Side-chain replacements in a minibinder against an orotidine 5'-phosphate decarboxylase domain-containing protein

Target sequence: MNMFEREHGIIVACDVAIEKLEELVEKTYGIEGIVGYKIGANLAIEYGLKNIANEIKKYGLPIIYDHQKAGTDIPRMGEIFAKACKSAGMNAVIIFPQAGPNSEVAFIEAIKKYGMTPMVGGEMTHEAYLMEGGGFIRDDAPGEIYQIAVRNGVDYFILPGNKEEAIKKYHLLIANMMNEPKYCMPGIGKQGGEIERAFSILRGYNAYAIIGSSIYNSRDIEKSAKKFAEEAMKFE

Starting binder, 79 residues: MQKYRVLIFRKENPPELAKKVIELLKEFLKDNGIVDSKEEAEEVAKKFAEFLKQQPDFSGFDITPDSFDIFVVPILEGR

Modelled complex:
């Protein structure tokens, strides 16, 4: 079952001041191909995640919380975190569980226990994330994270939309283990990813672009969101 | 000895066949998908090319191993 109304679309990343949030959502929620909203930790810390959700829940689209470090805590914190997200009105939660397999499983189980959708990422969009590129994360850790997620009943995976070879590799790894994986991809727009290139790799599978500043910093929010939505819907 | 899972991506599919290739690959790799090296993965890709040519939807295509990007992923114990 798909939590989004479409198989291809745009998730709007709402990294804006609270004063701009309702305008952003009001201008985009009615556009065919906009499927949900992603709330980041900075807005949640500054204004409270429940207050943010109350501002936008009336528009009727899924609200996704990206704590940007969820899943990096010890296993017992998974339930405390998931309970708080559910109480705040979240529909889905993104985790990047680099803290190891026990934390990953604990967070996935807790998110599902409270009736939310876990969305699991393994590789982020920036340079020098993996050891090969000069980062601190083992080169094979994202693949391990995705495989554990599949075995624990995760249907939604975060892939780096600007890293085409990573998209190919992780898509094949995941799709070999399950029938209908669904992909949400940051890194499209300002970080160099393009819907056409990323979605072409994922052809035949549900794919969503997570887009922020290219929408909310545009001169015409509605027109920009519509343009990206039309690009995504071409793959239906 | 370190074992690897073979991943094969076909670079240029007609859009309507892209998912079908992955479905066929999943079946093919049940028996052929674990190798000892990247060099063995290349041999698996050659075999998959021949397998794919024999499929009804692909009989008119010129399929060679150069049609594929090949990856290996280590199989970790305890997983």
């Amino acid at each position: 079952m798909n939590m989004f109304e479409r198989e291809h679309g745009i998730i709007v990343a709402c990294d804006v001041a609270i004063e701009k949030l309702e305008e952003l959502v009001e201008k985009t929620y009615g556009i065919e191909g906009i499927v949900g909203y992603k709330i980041g930790a900075n807005l949640a810390i500054e204004y409270g995640l429940k207050n943010i959700a109350n501002e936008i829940k009336k528009y009727g689209l899924p609200i996704i919380y990206d704590h940007q470090k969820a899943g990096t805590d010890i296993p017992r914190m998974g339930e405390i975190f998931a309970k708080a997200c559910k109480s705040a009105g979240m529909n889905a939660v993104i985790i990047f569980p680099q803290a190891g397999p026990n934390s990953e499983v604990a967070f996935i189980e807790a998110i599902k226990k409270y009736g939310m959708t876990p969305m699991v990422g393994g590789e982020m969009t920036h340079e020098a994330y993996l050891m090969e590129g000069g980062g601190f994360i083992r080169d094979d850790a994202p693949g391990e994270i995705y495989q554990i997620a599949v075995r624990n009943g995760v249907d939604y995976f975060i892939l780096p939309g600007n890293k085409e070879e990573a998209i190919k590799k992780y898509h094949l790894l995941i799709a070999n283990m399950m029938n209908e994986p669904k992909y949400c991809m940051p890194g499209i727009g300002k970080q160099g990813g393009e819907i056409e290139r990323a979605f072409s790799i994922l052809r035949g599978y549900n794919a969503y672009a997570i887009i922020g500043s290219s929408i909310y910093n545009s001169r015409d929010i509605e027109k920009s969101a519509k343009k990206f939505a039309e690009e995504a819907m071409k793959f239906e | 000895m370190q074992k690897y899972r073979v991943l094969i991506f076909r670079k240029e599919n007609p859009p309507e066949l892209a998912k079908k290739v992955i479905e066929l690959l999943k079946e093919f790799l049940k028996d052929n998908g674990i190798v000892d090296s990247k060099e063995e993965a290349e041999e698996v890709a050659k075999k998959f090319a021949e397998f794919l040519k024999q499929q009804p939807d692909f009989s008119g295509f010129d399929i060679t191993p150069d049609s594929f990007d090949i990856f290996v992923v280590p199989i970790l114990e305890g997983r």

The target was an orotidine 5'-phosphate decarboxylase domain-containing protein, or possibly one domain of it. The site centered on a target helix presenting L172 and L173, with the charged E165, K168 and K169 toward one end and the polar N176 toward the other. It also took in loop residues such as E180, R203 and Y205, and a second helix bearing E144.

The starting binder laid L7, F9 and F71 from its two strands against the central helix. Its first helix supplied K19, which formed a salt bridge with target E180, along with I22 and K26, while its C-terminal loop reached target E144. Every structure and every effect on binding described here came from computation, and none was measured.

The first design combined I to L at position 8 with F to W at position 9, and was predicted to strengthen binding greatly. Both positions lay in the binder's first strand. Residue 8 only grazed target L172 before and after, while W9 rested against target K168, L172 and I201, as F9 had. Elsewhere, binder V73 took over from L7 in touching target K169, and binder R79 stopped packing against target E144. The larger indole may have covered the same patch more fully, but this design could not divide the credit between the replacements. Both were carried forward in the running best.

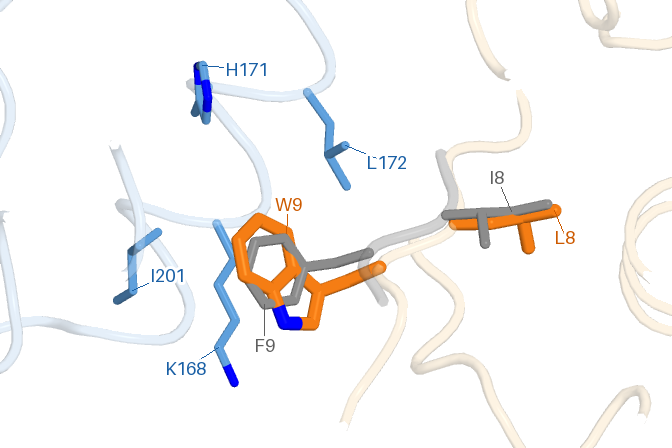
F to W at position 9 and I to L at position 8, with old side chains in gray, new ones in orange, and target K168, H171, L172 and I201 in blue. Here and below, any dashes link polar atoms that lie close in one sampled model; the text follows the consensus of the predictions, so the two can differ.

Replacing L with N at position 29 was computed to be favorable. From the binder's first helix, the leucine had hardly reached target N176, whereas the asparagine lay against it and formed a hydrogen bond. An amide can both donate and accept hydrogen bonds, which probably made it the better partner for another amide. The backbone of binder L76 also gained hydrogen bonds to target Q147 and R151. N29 joined the running best.

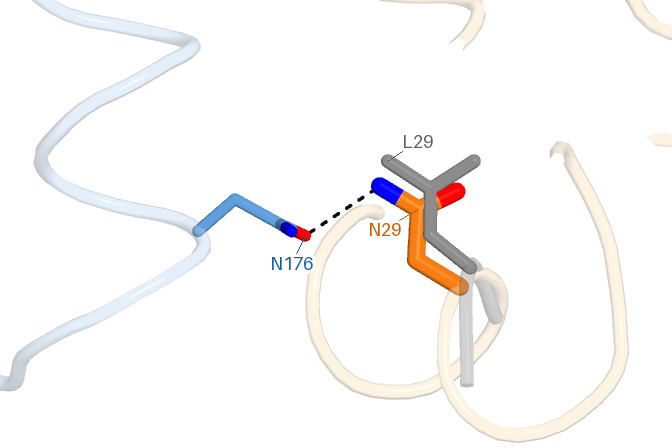
L to N at position 29, beside target N176.

I to L at position 75, together with R to F at position 79, left predicted binding about the same. In the binder's terminal loop, residue 75 only brushed target Q147 as either isomer. R79 had made a backbone hydrogen bond to target R151, while F79 instead leaned on target Q147 and R151, and binder L76 lost its own backbone bond to R151. New packing may have offset lost hydrogen bonding. Neither replacement was kept.

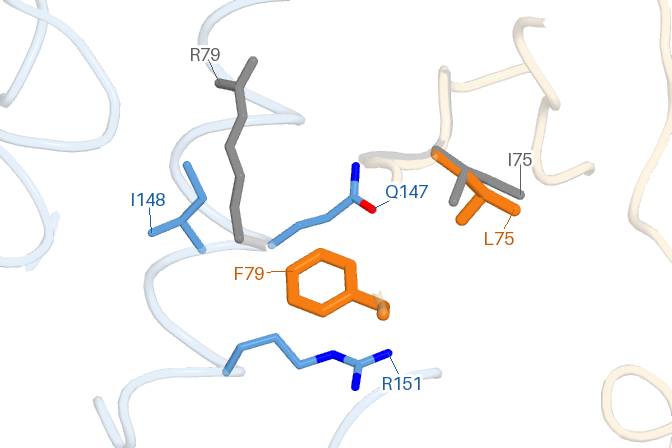
R to F at position 79 and I to L at position 75, with the old binder laid onto the new pose near target Q147, I148 and R151.

Returning L to I at position 8 was predicted to weaken binding. Either residue made only glancing contact with target L172, so the contacts did not explain the difference. The result did suggest that leucine had contributed to the first design's predicted gain, which should therefore not be assigned to W9 alone. L8 stayed.

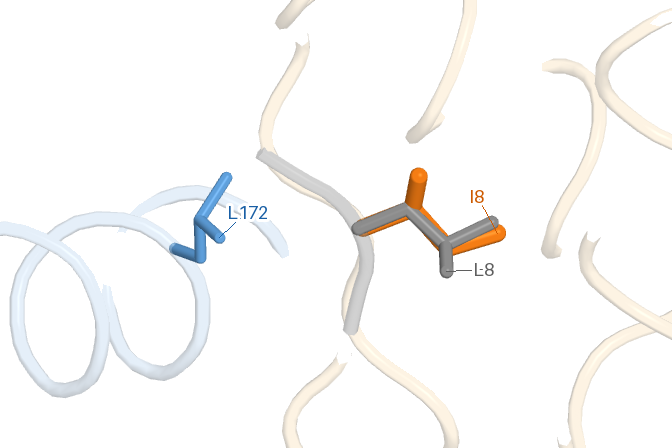
L to I at position 8, shown with target L172.

F to Y at position 71 was computed to be neutral. This ring on the binder's second strand sat against target K168, K169 and L172 in both forms, and the tyrosine hydroxyl added a hydrogen bond to target E165. Polar groups give up bonds to water when they pair, which may be why the extra bond brought no net benefit. The running best retained F71.

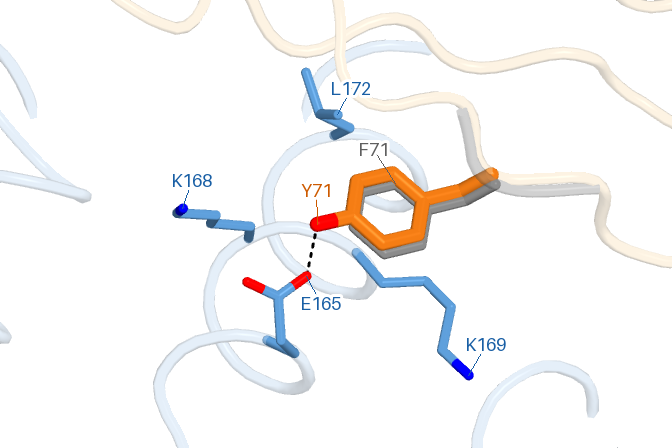
F to Y at position 71, among target E165, K168, K169 and L172.

A predicted loss followed from I to L at position 22. In the running best, this residue of the first helix touched target H171, and leucine touched both H171 and Y205. The added contact did not account for the outcome. Perhaps isoleucine, which branches closer to the backbone, fitted the available space with less strain. I22 was retained.

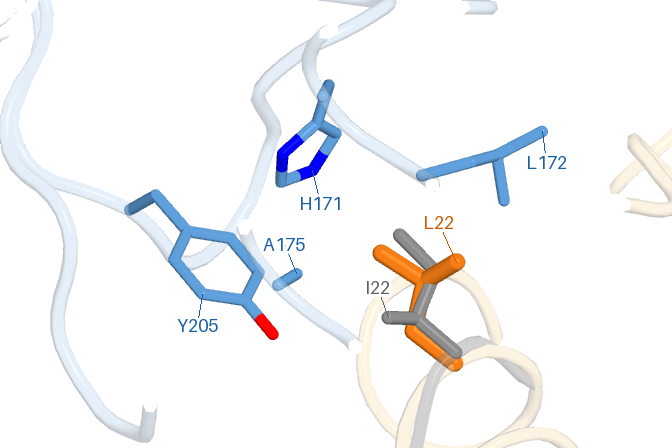
I to L at position 22, with target H171, L172, A175 and Y205.

R to I at position 79 made no appreciable difference to predicted binding. The binder's terminal residue kept its backbone hydrogen bond to target R151, and the isoleucine added nonpolar contact with target P101 and I148. Simply reaching that patch with a hydrophobic side chain was apparently not enough, and the replacement was dropped.

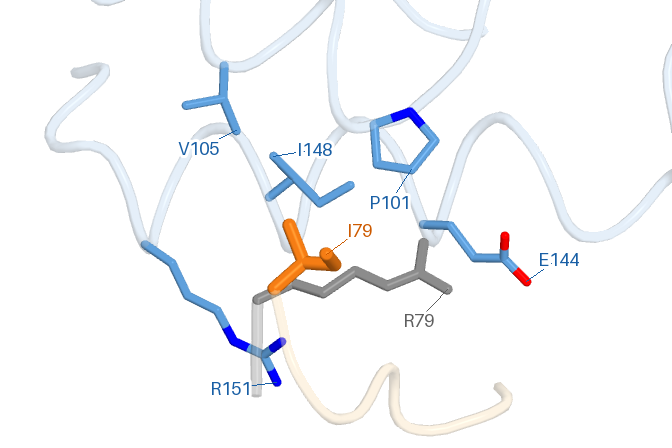
R to I at position 79, near target P101, V105, E144, I148 and R151.

R to Y at position 79 was predicted to strengthen binding. Tyrosine also settled against target P101 and I148, but its backbone bonded to target N152 instead of R151. The backbone of binder G78 picked up target R151, while binder L76 ceased packing against target Q147. Since isoleucine had reached the same patch without benefit, the ring's shape or the rearranged backbone bonds may have mattered. Y79 entered the running best.

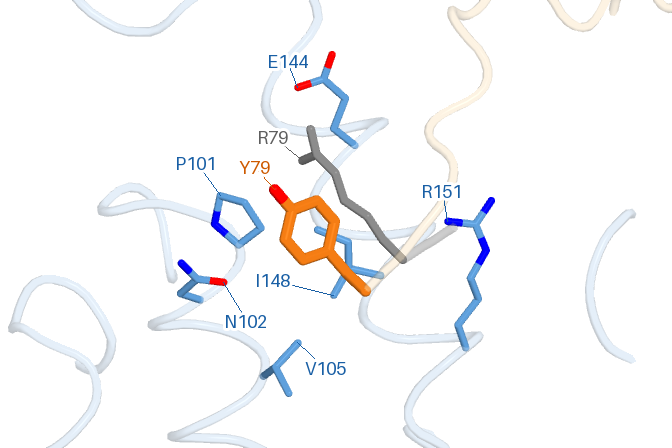
R to Y at position 79, near target P101, N102, V105, E144, I148 and R151.

L to F at position 7 was computed to be strongly unfavorable. From the first strand, leucine had nestled against target L172 and L173. Phenylalanine kept those partners and reached target N176, but binder N29 lost its packing against N176, binder V73 lost target L173, and binder P74 lost its backbone hydrogen bond to target Q147. The ring was probably too bulky for this central position and displaced neighboring parts of the interface. L7 stayed.

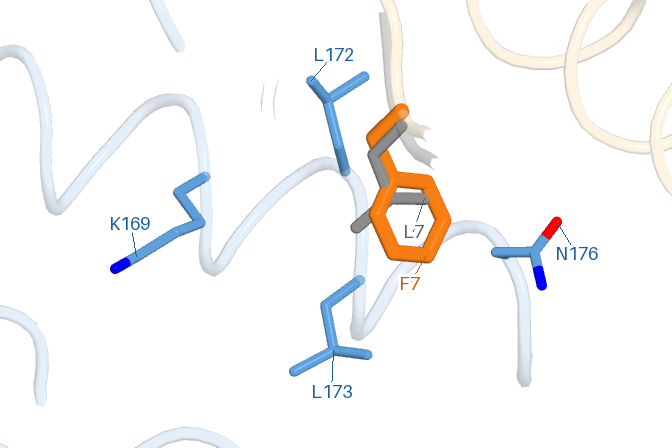
L to F at position 7, facing target K169, L172, L173 and N176.

Pairing L to V at position 7 with F to Y at position 71 gave a predicted loss. The shorter valine still met target L172 but no longer reached L173, while Y71 kept the ring's contacts and bonded to target E165. Binder I22 gained contact with target L172, and binder G78 lost its backbone bond to target R151. Given the earlier neutral result for Y71, an underfilled position 7 was the likelier cause. Neither replacement was carried forward.

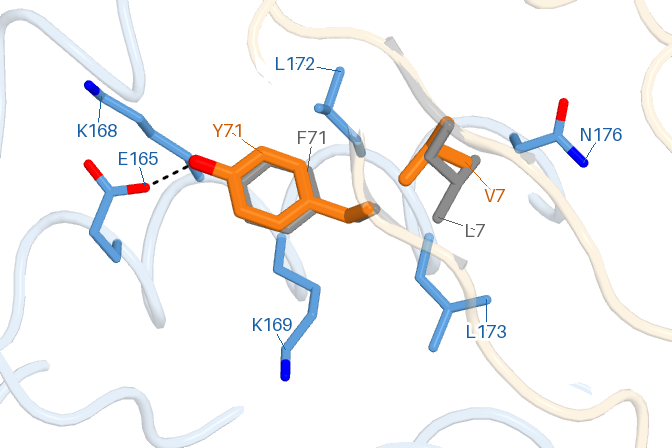
F to Y at position 71 and L to V at position 7, with target E165, K168, K169, L172, L173 and N176.

F to Y at position 71, made alone on the running best that now held Y79, left predicted binding essentially unchanged. The hydroxyl again bonded to target E165, and the ring stayed on target K168, K169 and L172. This design differed from the preceding one only at position 7, so it tied that predicted loss to valine. F71 remained.

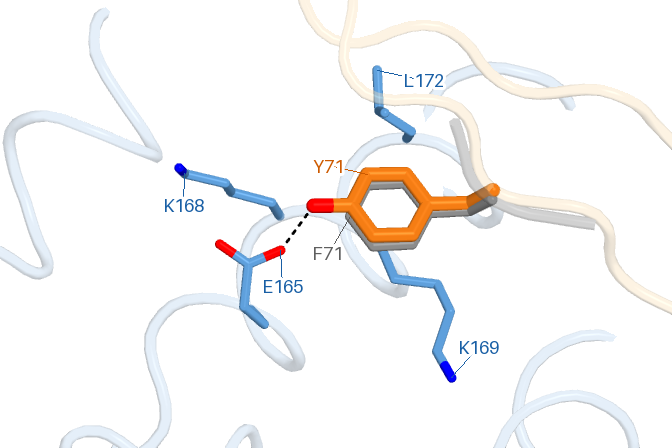
F to Y at position 71, beside target E165, K168, K169 and L172.

L to F at position 76 with Y to R at position 79 brought neither a predicted gain nor a loss. Binder F76 exchanged target I148 for D140, keeping contact with target E144 and backbone bonds to Q147 and R151. Binder R79 touched target P101 but not I148, hydrogen-bonded to target N102, and moved its backbone bond from target N152 to R151. Binder G78 lost its bond to R151, and binder L7 gained target N176. Because arginine had been the poorer residue alongside L76, the two loop positions may have compensated for each other. The running best was unchanged.

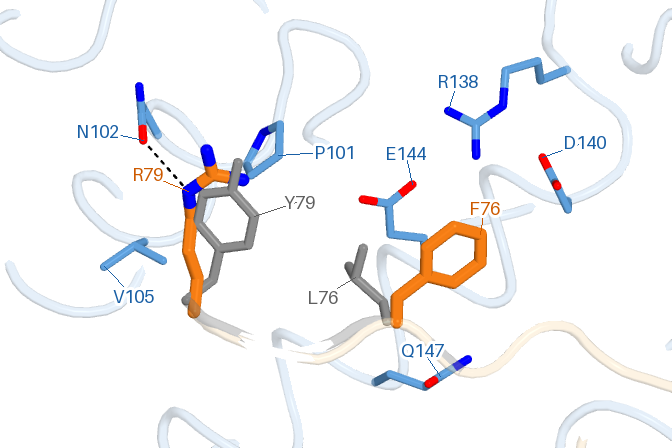
Y to R at position 79 and L to F at position 76, with target P101, N102, V105, R138, D140, E144 and Q147.

R to L at position 5 and D to E at position 69 together produced a predicted gain. On the first strand, R5 had scarcely met target N176, whereas L5 packed against it. On the second, E69 kept the aspartate's salt bridge with target K168 and remained near the like charge of target E165. Binder L7 gained contact with target N176 and binder I22 with target L172, while binder K26 lost a hydrogen bond to the backbone of target M178 and binder N29 packed less against N176. The altered contacts pointed toward position 5, although this design did not isolate it. Both replacements were carried forward.

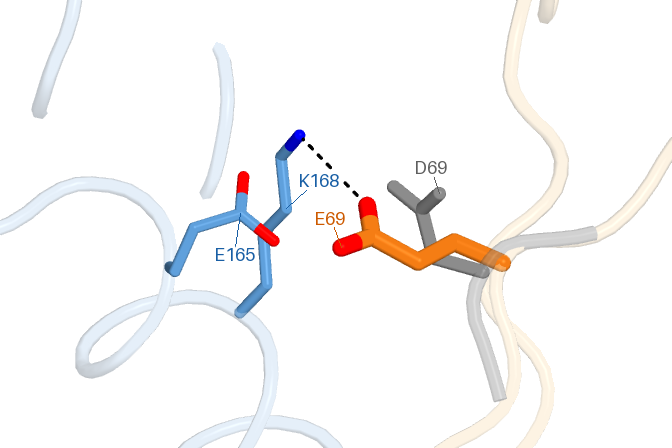
D to E at position 69, shown with target E165 and K168.

The design with K to Q at position 26 and L to I at position 76 was computed to be about equal to the running best. In the first helix, Q26 preserved the lysine's contact with target N176 and hydrogen bond to N179, adding a bond to the backbone of target A175. In the loop, I76 kept the leucine's interactions and also packed against target Q147, but binder G78 and Y79 lost their backbone bonds to target R151 and N152. A positive charge at position 26 seemed dispensable, though opposing effects could have canceled. Neither replacement was kept.

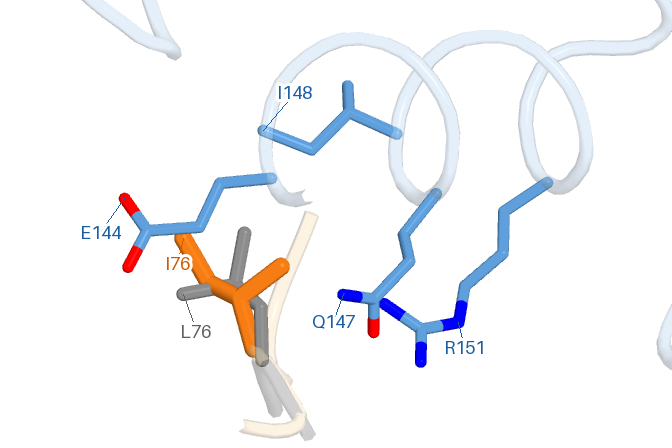
L to I at position 76, among target E144, Q147, I148 and R151.

Predicted binding held steady with K to R at position 19 and E to D at position 69. The arginine maintained the salt bridge to target E180, the bond to the G204 backbone and the packing against G204 and Y205, and added a bond to the backbone of target N179. Binder D69 still paired with target K168 near E165. Both replacements conserved charge, which probably explained the tolerance, and the result hinted again that L5 had mattered more than E69. The running best kept K19 and E69.

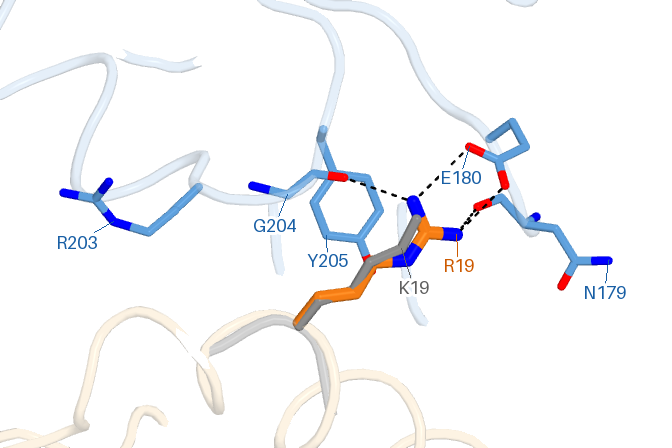
K to R at position 19, with target N179, E180, R203, G204 and Y205.

Y to F at position 79 was computed to have little effect. Phenylalanine reproduced the packing against target P101 and I148 and the backbone bond to target N152, so the tyrosine hydroxyl appeared unnecessary. The earlier F79, made alongside L75, had sat differently and had only matched arginine, a reminder that this loop's behavior seemed to depend on context. Y79 stayed.

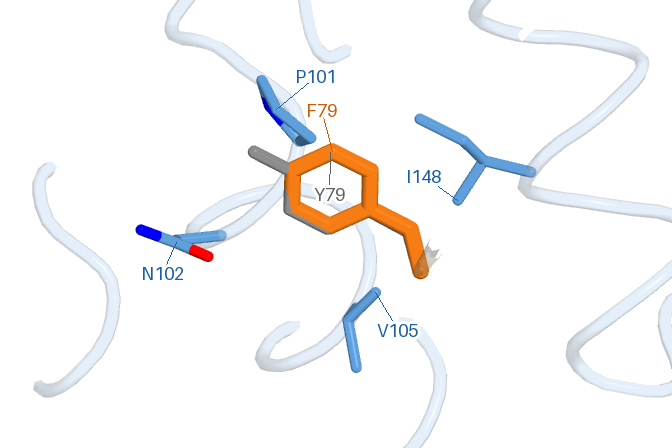
Y to F at position 79, near target P101, N102, V105 and I148.

A to Q at position 18 with E to K at position 40 gave no clear predicted change. In the first helix, A18 had only skimmed target R203, while the longer glutamine hydrogen-bonded to the backbone of target S200 and I201. Position 40, in the binder's second helix, had no lasting contact with the target in either form. The new bonds may have done little more than replace bonds to water, and neither replacement was adopted.

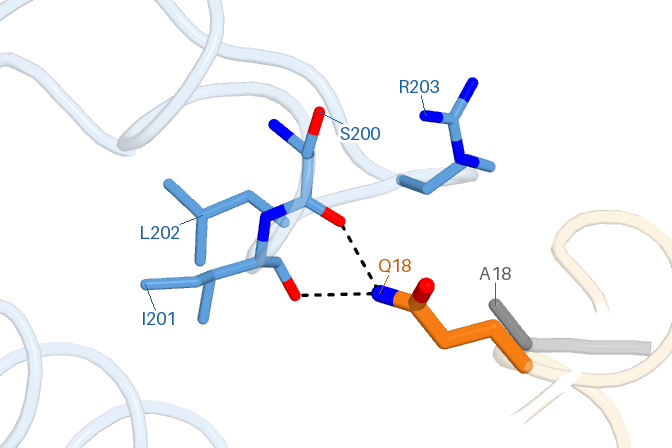
A to Q at position 18, beside target S200, I201, L202 and R203.

The best design overall was the one that introduced L5 and E69, and it also carried L8, W9, N29 and Y79. It was predicted to bind far more strongly than the starting binder, and its interface was modelled with confidence.

Final sequence: MQKYLVLLWRKENPPELAKKVIELLKEFNKDNGIVDSKEEAEEVAKKFAEFLKQQPDFSGFDITPDSFEIFVVPILEGY

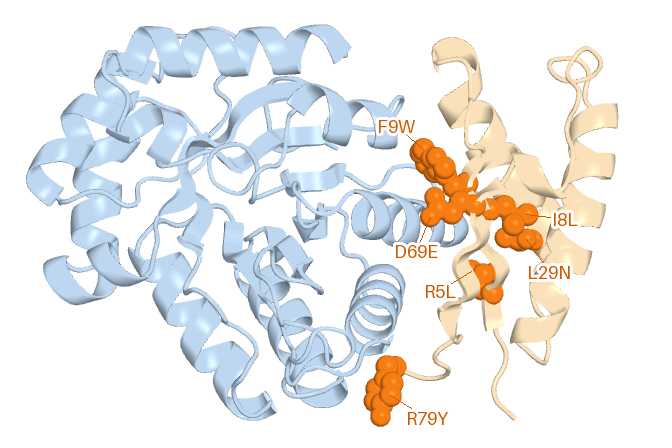
The whole final complex, with the target in pale blue, the binder in pale orange, and side chains that differ from the start as orange spheres.

For this target, the predictions favored a closely fitted nonpolar face over target L172, L173 and the hydrocarbon stems of K168 and K169, supplied by binder L7, W9, F71 and V73. Size mattered most at binder position 7, where leucine outperformed both a smaller and a larger residue. Shape also counted, with leucine preferred at position 8 and isoleucine at position 22. Around target N176, the favored binder offered an amide at position 29 and leucine at position 5, although L5, like W9, was never tested alone.

At the edges, the favored designs kept a positive residue at binder position 19 for target E180, a negative one at position 69 for target K168, and a hydrogen-bonding side chain at position 26 for target N179. The terminal loop did well with backbone bonds to target Q147, R151 and N152, a hydrophobic residue at position 76, and an aromatic ring at position 79 over target P101 and I148. The predictions argued against resizing binder L7, swapping the isomers at positions 8 and 22, or counting on extra peripheral hydrogen bonds, such as those from Y71, R19 or Q18, to strengthen binding.